# Designing a nanobody against a PIN domain protein

The target is a PIN domain-containing protein from Moraxellaceae.

Target sequence: MYLLDTHIVIWLAQEPQKLNERLKALLLNKSIKVYFSTVNLWEVAIKKALGKADFDIDVKLLYQHLIENWYVQLPVLSRHCLLVQNLPLYHKDPFDKLIIAQTMSENFTLITKDTIIPQYPNLKLF

Starting nanobody, numbered sequentially along the chain: QVQLQESGGGTVQPGGSLKLSCSAAPEILYLSGIVGWFRQAPGQEREFVAGISRSGARTYYADSVKGRFTISRDNAMNAVYLQMNSVKAEDTAVYYCAAALFSIRPSRAEHYDYWGQGTQVTVSS

Modelled complex:
């Protein structure tokens, strides 16, 4: 089971041509469950509100399309938040930390383009 | 490796009707987030015509075709259709079927991953 990071969600919505063929093949496979986090929606909403020049994603529309395209919502649970306390201090970004904690807590594989992702114990990467 | 195939093109009189079909490998159309129709007339840029979501719950139309064209899908047949009614001379173009993994902007051609070869529609008296 897989969890999208927010960068991938933004690419899906805004720049799908940047997805490589391996990732596209995974996402087209109907036998594979792919989750998005409520943290993804929260981060997108904040980026939209900050008025970044090349960022034009309607979060409500994004949410509706994710659900309609069979992406499964992963809500933030207390166990996810509690696990953040035990993570190494590799990332300063609270969105990334919480997504990593959710990935580890649920034993999912994280889908990300961040090639500098630190060696978190028990973090599976696509 | 994935191919979309359009069919149903041809010559039609002004005011007449024509139905285009798009077929592909079952998984691609079944799993695609949106299927769209685009058209390109000689000397013109390719333009969006219509789009339909995987479930069929959302349909999209260019203003130039609203009320005249209807997009639909039949998941059992793994097909998407474009019903063209009340056709006009300006509808003469090559029509392309396209599929996108995901898109919240169905009119953006760069969001579509897979394209058919196109089928000619000619509106002539």
């Amino acid at each position: 089971m897989y969890l999208l990071d927010t960068h991938i969600v933004i690419w899906l919505a805004q720049e799908p041509q940047k997805l490589n063929e391996r990732l596209k093949a995974l996402l087209l496979n109907k036998s594979i469950k792919v989750y998005f986090s409520t943290v993804n929606l929260w981060e997108v909403a904040i980026k939209k509100a900050l008025g970044k020049a090349d960022f034009d994603i309607d979060v409500k529309l994004l949410y509706q399309h994710l659900i309609e395209n069979w992406y499964v919502q992963l809500p933030v649970l207390s166990r996810h938040c509690l696990l953040v306390q035990n993570l190494p201090l590799y990332h300063k970004d609270p969105f990334d930390k919480l997504i990593i904690a959710q990935t580890m807590s649920e034993n999912f594989t994280l889908i990300t383009k961040d090639t500098i992702i630190p060696q978190y114990p028990n973090l599976k990467l696509f | 490796q994935v191919q979309l195939q359009e069919s149903g093109g041809g010559t039609v009189q002004p005011g007449g009707s024509l139905k285009l079909s798009c077929s592909a490998a079952p998984e691609i159309l079944y799993l695609s987030g949106i299927v769209g129709w685009f058209r390109q007339a000689p000397g013109q840029e390719r333009e969006f015509v219509a789009g339909i979501s995987r479930s069929g719950a959302r349909t999209y139309y260019a203003d130039s075709v609203k009320g005249r064209f209807t997009i639909s899908r039949d998941n059992a047949m793994n097909a998407v259709y474009l019903q063209m009614n009340s056709v006009k001379a300006e509808d003469t173009a090559v029509y392309y079927c396209a599929a996108a993994l995901f898109s919240i902007r169905p009119s953006r051609a760069e969001h579509y991953d897979y394209w058919g070869q196109g089928t000619q529609v000619t509106v002539s008296s």

All structures and binding outcomes here are computed predictions, with no experimental measurements behind them.

## The middle of CDR3

Design 1, F102D/S103P/I104K, is predicted to be far worse than the starting binder, our first incumbent. Binder Phe102 originally rests against target Leu12, Ala13, Leu62, His65, Leu66, Asn69 and Tyr71, and Ile104 against Ala13, Leu61 and His65. The variant has no reliable pose. Charges probably suit this largely nonpolar surface poorly, although the proline could also distort the loop.

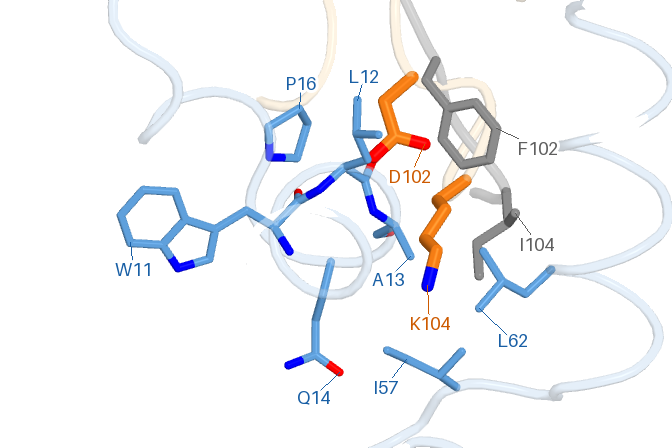
F102D and I104K laid onto the earlier pose near target Leu12, Ala13 and Leu62, with old side chains gray, new ones orange and target residues blue. These views use one predicted model apiece and draw its polar contacts as dashes; the description keeps to bonds found in a majority of the models.

After F102V alone, design 2 is expected to lose affinity relative to the incumbent. Again the binder cannot be placed with confidence. Valine keeps the hydrophobic character but is probably too small to cover the same surface.

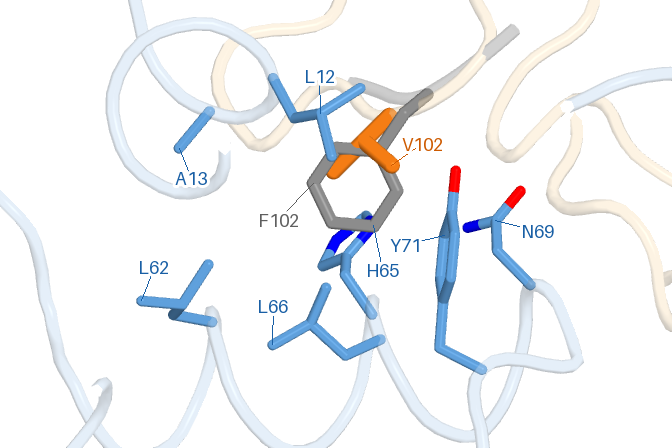
F102V with target Leu12, Leu62, His65 and Tyr71.

In design 3, S103G is predicted to help binding, and it is carried forward. Binder Ser103 only grazes target His65, whereas Gly103 makes a backbone-to-backbone hydrogen bond with target Leu12. The pose shifts, bringing binder Phe102 against target Leu19 and Lys24. Glycine's flexibility may let the loop settle differently.

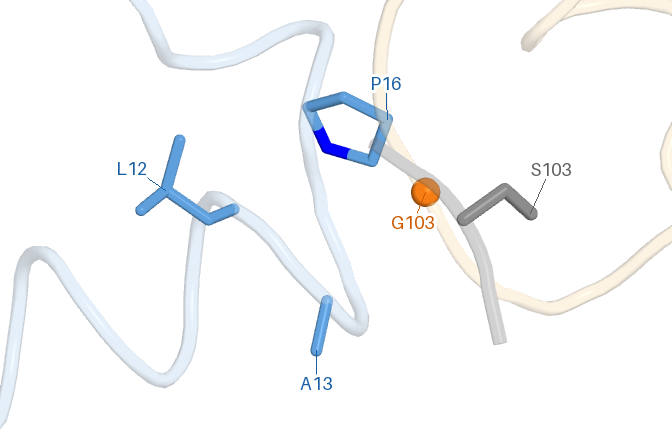
S103G with target Leu12, Ala13 and Pro16.

## CDR1, CDR2 and the flanks of CDR3

The interaction made by design 4, L31F, is predicted to lose strength against the incumbent. Binder Leu31 touches target Leu28 and Lys30; phenylalanine keeps Lys30 but trades Leu28 for Trp70. That exchange may be unfavorable in this pose.

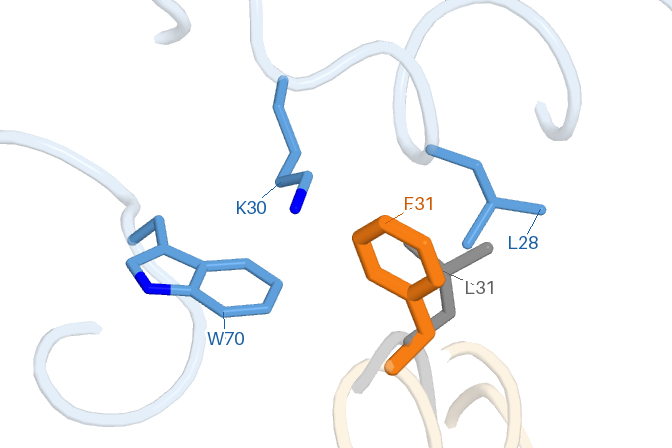
L31F with target Leu28, Lys30 and Trp70.

In design 5, R54E/A57N/F102P is expected to hinder binding severely, and no credible pose emerges. In the incumbent, binder Arg54 hydrogen-bonds to target Asn69 and the Glu68 backbone, Ala57 brushes Glu68, and Phe102 contacts a leucine-rich patch. Placing an acid near Glu68 and removing the ring are both plausible causes.

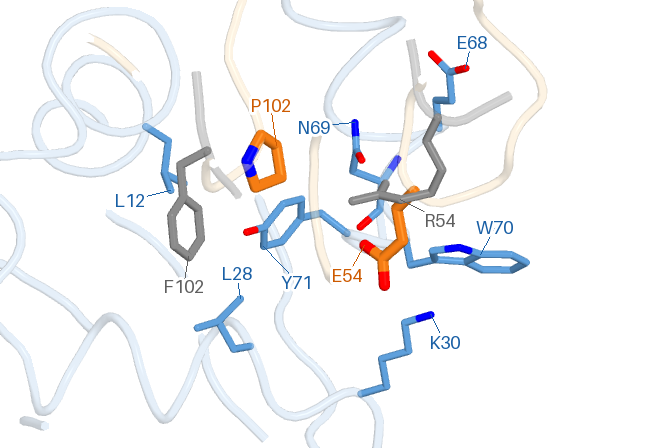
F102P and R54E with target Leu12, Leu28, Glu68 and Asn69.

Design 6, Y30F/F102W/R105E, probably impairs predicted binding greatly, and its pose is likewise uncertain. Beforehand, binder Tyr30 leans on target Trp70 and Arg105 forms a salt bridge with target Asp56. Glutamate could repel that acid, and tryptophan could be too large for the Phe102 site, but their effects cannot be separated.

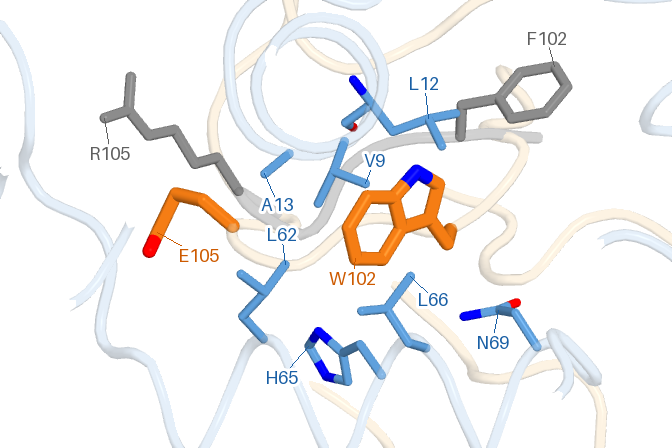
F102W and R105E with target Leu12, Ala13, Leu62 and His65.

Design 7, D113S, is computed to be better than the incumbent and takes its place. Both residues scarcely reach target Lys24, so local contacts do not explain the result. As the pose shifts, binder Arg58 gains a hydrogen bond to target Gln64 and contact with His65, while Phe102 leaves target Leu19 and Lys24.

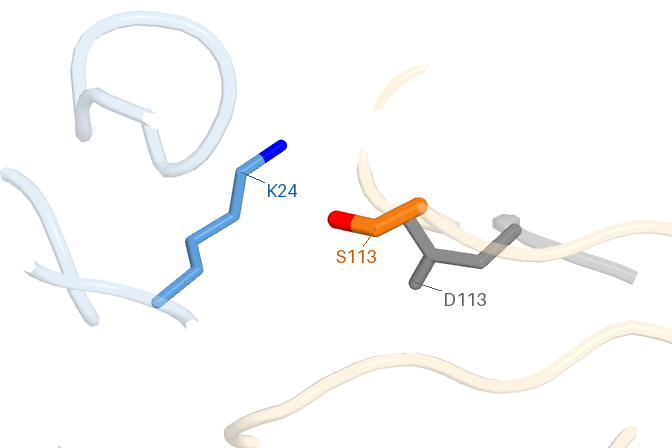
D113S with target Lys24.

After Y30D/R58V/G103D, design 8 shows a large predicted loss in affinity. Binder Asp30 gives up target Trp70 for a salt bridge with Lys30, and Asp103 hydrogen-bonds to target His65 and Asn69. However, Val58 lacks steady contact where arginine engaged target Gln64, His65 and Glu68, and the binder's Phe102 backbone loses its bond to Asn69. The new polar contacts apparently fail to compensate.

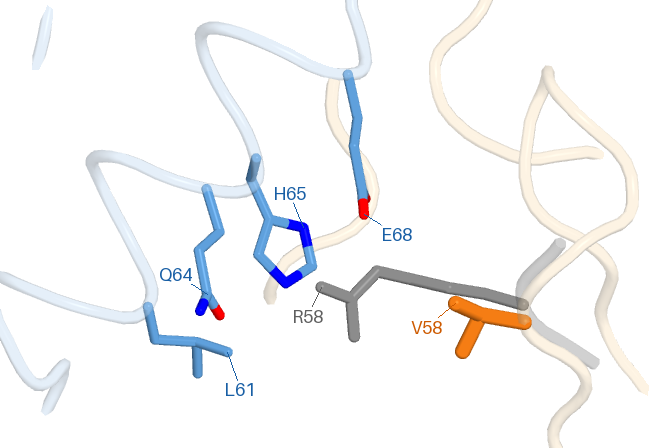
R58V with target Gln64, His65 and Glu68.

In design 9, R54N is predicted to be neutral for binding, so the incumbent stays. Binder Arg54 lies against target Asn69 and Trp70, while asparagine only skims them and Glu68. The Phe102 backbone bond to Asn69 also disappears. These contacts seem to contribute little in this pose.

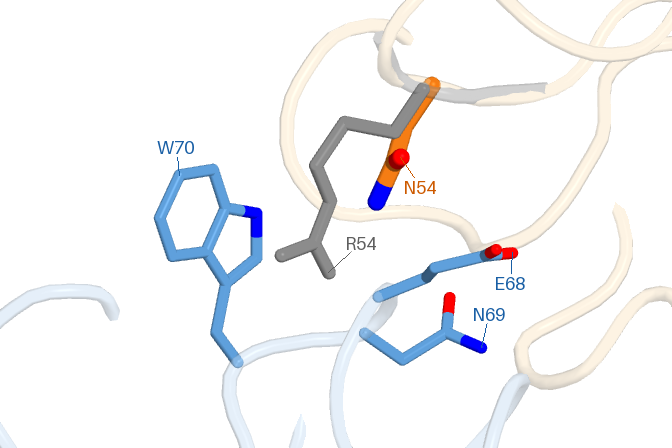
R54N with target Glu68, Asn69 and Trp70.

The interaction made by design 10, R105K, is expected to keep about the strength of the incumbent, which is retained. Lysine preserves both the salt bridge to target Asp56 and the contact with Ile57. Either long, positive side chain appears to serve.

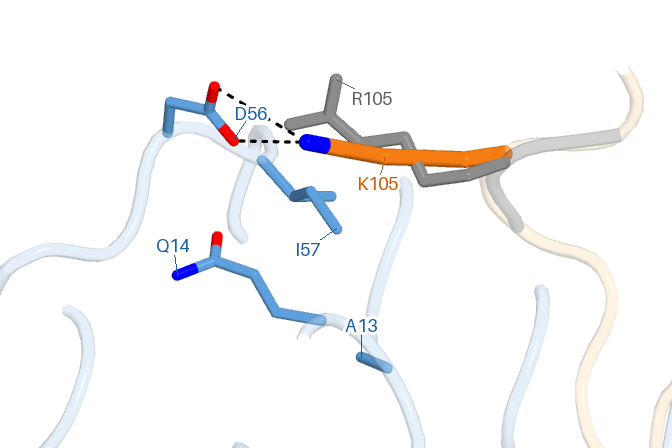
R105K with target Asp56 and Ile57.

## Around target His65

In design 11, I104Y helps predicted binding and joins the incumbent. Tyrosine keeps isoleucine's contacts with target Ala13, Ile57, Leu61 and His65, adds Leu62, and hydrogen-bonds to the target's Asp58 backbone. The binder's Gly103 backbone also bonds to His65. A larger ring with a polar tip probably suits a nonpolar site edged by exposed backbone.

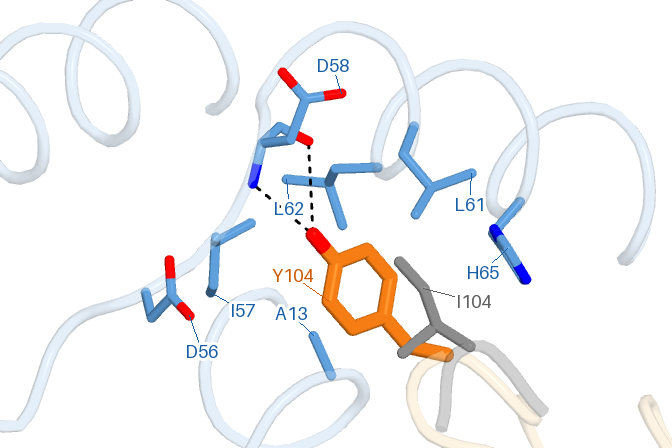
I104Y with target Ala13, Ile57, Asp58, Leu62 and His65.

Design 12, G33F, is predicted to impair binding severely. Binder Gly33 makes only glancing contact with target Asn69, and with phenylalanine no dependable pose is found. The ring may crowd the interface, or CDR1 may need glycine's flexibility.

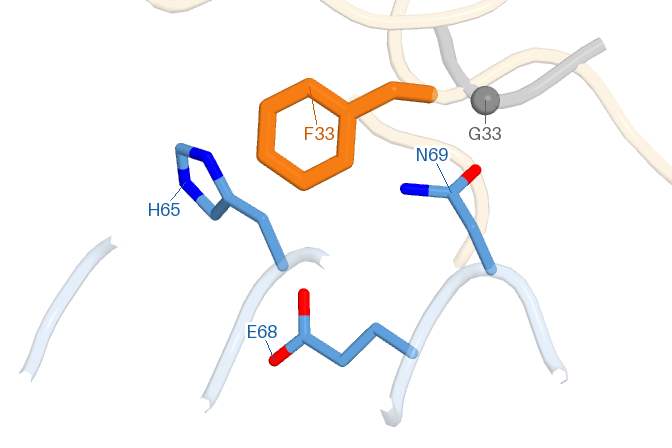
G33F with target His65, Glu68 and Asn69.

Design 13, L31F/R58I/S113D, is computed to be better than the incumbent and replaces it. Binder Ile58 rests on target Gln64 and His65, giving up arginine's hydrogen bond to Gln64 and salt bridge to Glu68. Phe31 keeps leucine's contacts with target Leu28 and Lys30, and Asp113 has no lasting contact. The pose shifts: binder Ile34 meets His65, and Ser53 and the Arg54 backbone hydrogen-bond to Glu68.

No single replacement can take the credit. L31F alone was unfavorable earlier, and S113D undoes an earlier gain, which suggests that a replacement's value depends on its neighbors and the pose.

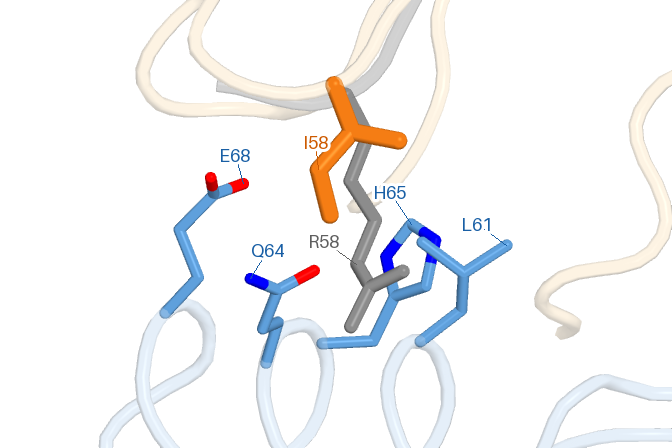
R58I with target Gln64, His65 and Glu68, the old binder laid onto the new pose.

After Y60F, design 14 is expected to lose affinity relative to the incumbent. Binder Tyr60 both presses against target His65 and hydrogen-bonds to it. Phenylalanine only grazes His65 and Leu61, suggesting that the hydroxyl helps hold the ring in place.

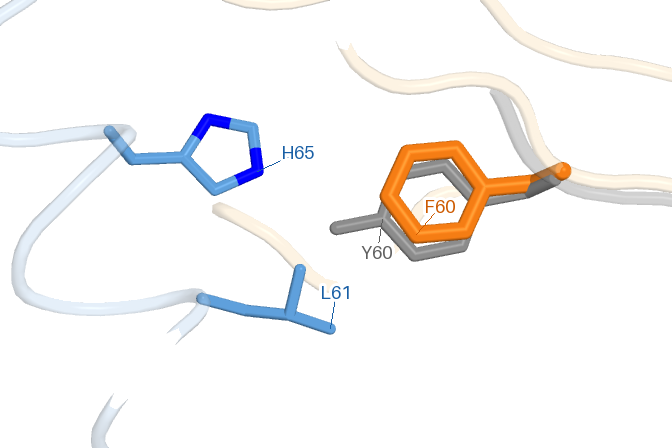
Y60F with target Leu61 and His65.

In design 15, Y60N is predicted to hurt binding. Asparagine can form hydrogen bonds, but is probably too short to reach target His65, and it makes no stable contact. The pose shifts, and binder Ile34 also leaves His65.

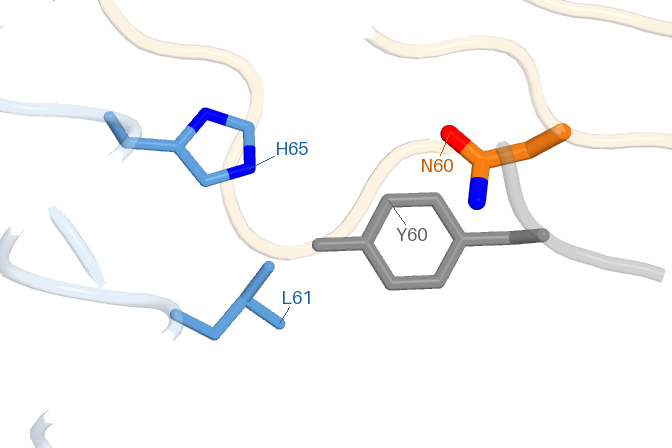
Y60N with target Leu61 and His65.

The interaction made by design 16, Y60E, is predicted to lose much strength against the incumbent. Glutamate finds no steady partner, binder Ile34 and Ile58 lose target His65, and Tyr104 loses its backbone bond to target Ala13. An unpaired charge may add to the cost. Together, the three replacements suggest that position 60 needs both ring and hydroxyl.

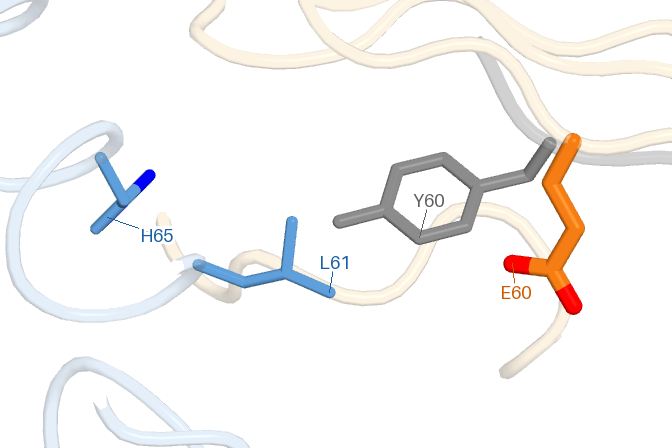
Y60E with target Leu61 and His65.

In design 17, I34Y is expected to hinder binding greatly. Binder Ile34 touches target His65, but tyrosine holds no consistent contact. Binder Ile58 also loses target Gln64, and Arg105 loses target Ile57. The larger ring may fit poorly and unsettle the neighboring loops.

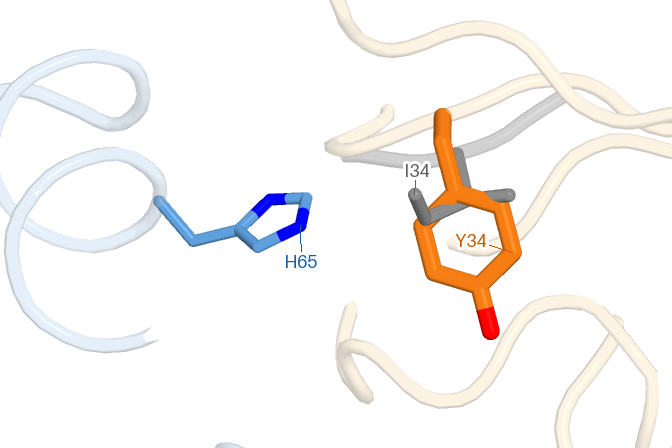
I34Y with target His65.

## The interface as a whole

The best is design 13, which differs from the start by L31F/R58I/S103G/I104Y. It is predicted to bind far better than the starting nanobody, and its interface is modelled with confidence.

Final sequence: QVQLQESGGGTVQPGGSLKLSCSAAPEILYFSGIVGWFRQAPGQEREFVAGISRSGAITYYADSVKGRFTISRDNAMNAVYLQMNSVKAEDTAVYYCAAALFGYRPSRAEHYDYWGQGTQVTVSS

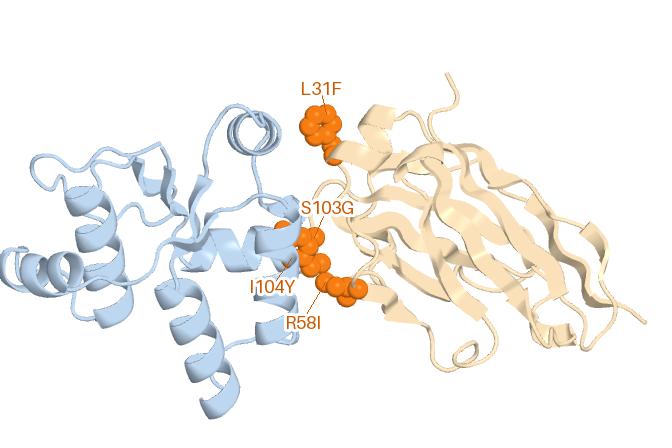
The final complex, with the target pale blue, the binder pale orange and side chains that differ from the start as orange spheres.

The predictions favor a CDR3 with Phe102 against target Leu12, Leu19, Leu27 and Leu28, and a flexible Gly103 bonded to the Leu12 backbone. They favor Tyr104 against target Ala13, Leu62 and His65, and arginine or lysine at 105 opposite target Asp56.

Around target His65, the preferred binder residues are a compact, nonpolar Ile34 and Tyr60 with its hydroxyl, joined by Ile58 in the final pose. Binder residues 53 to 55 supply hydrogen bonds to target Glu68, while Tyr30 and Phe31 cover target Trp70, Leu28 and Lys30. The best choices at 31, 58 and 113 appear to depend on context.

The predictions argue against shrinking Phe102, putting bulky rings at 33 or 34, and replacing Tyr60, especially with an acid. Charges at 102 to 104 and acids facing target Asp56 or Glu68 also look unfavorable, although they were tried only in combination with other replacements.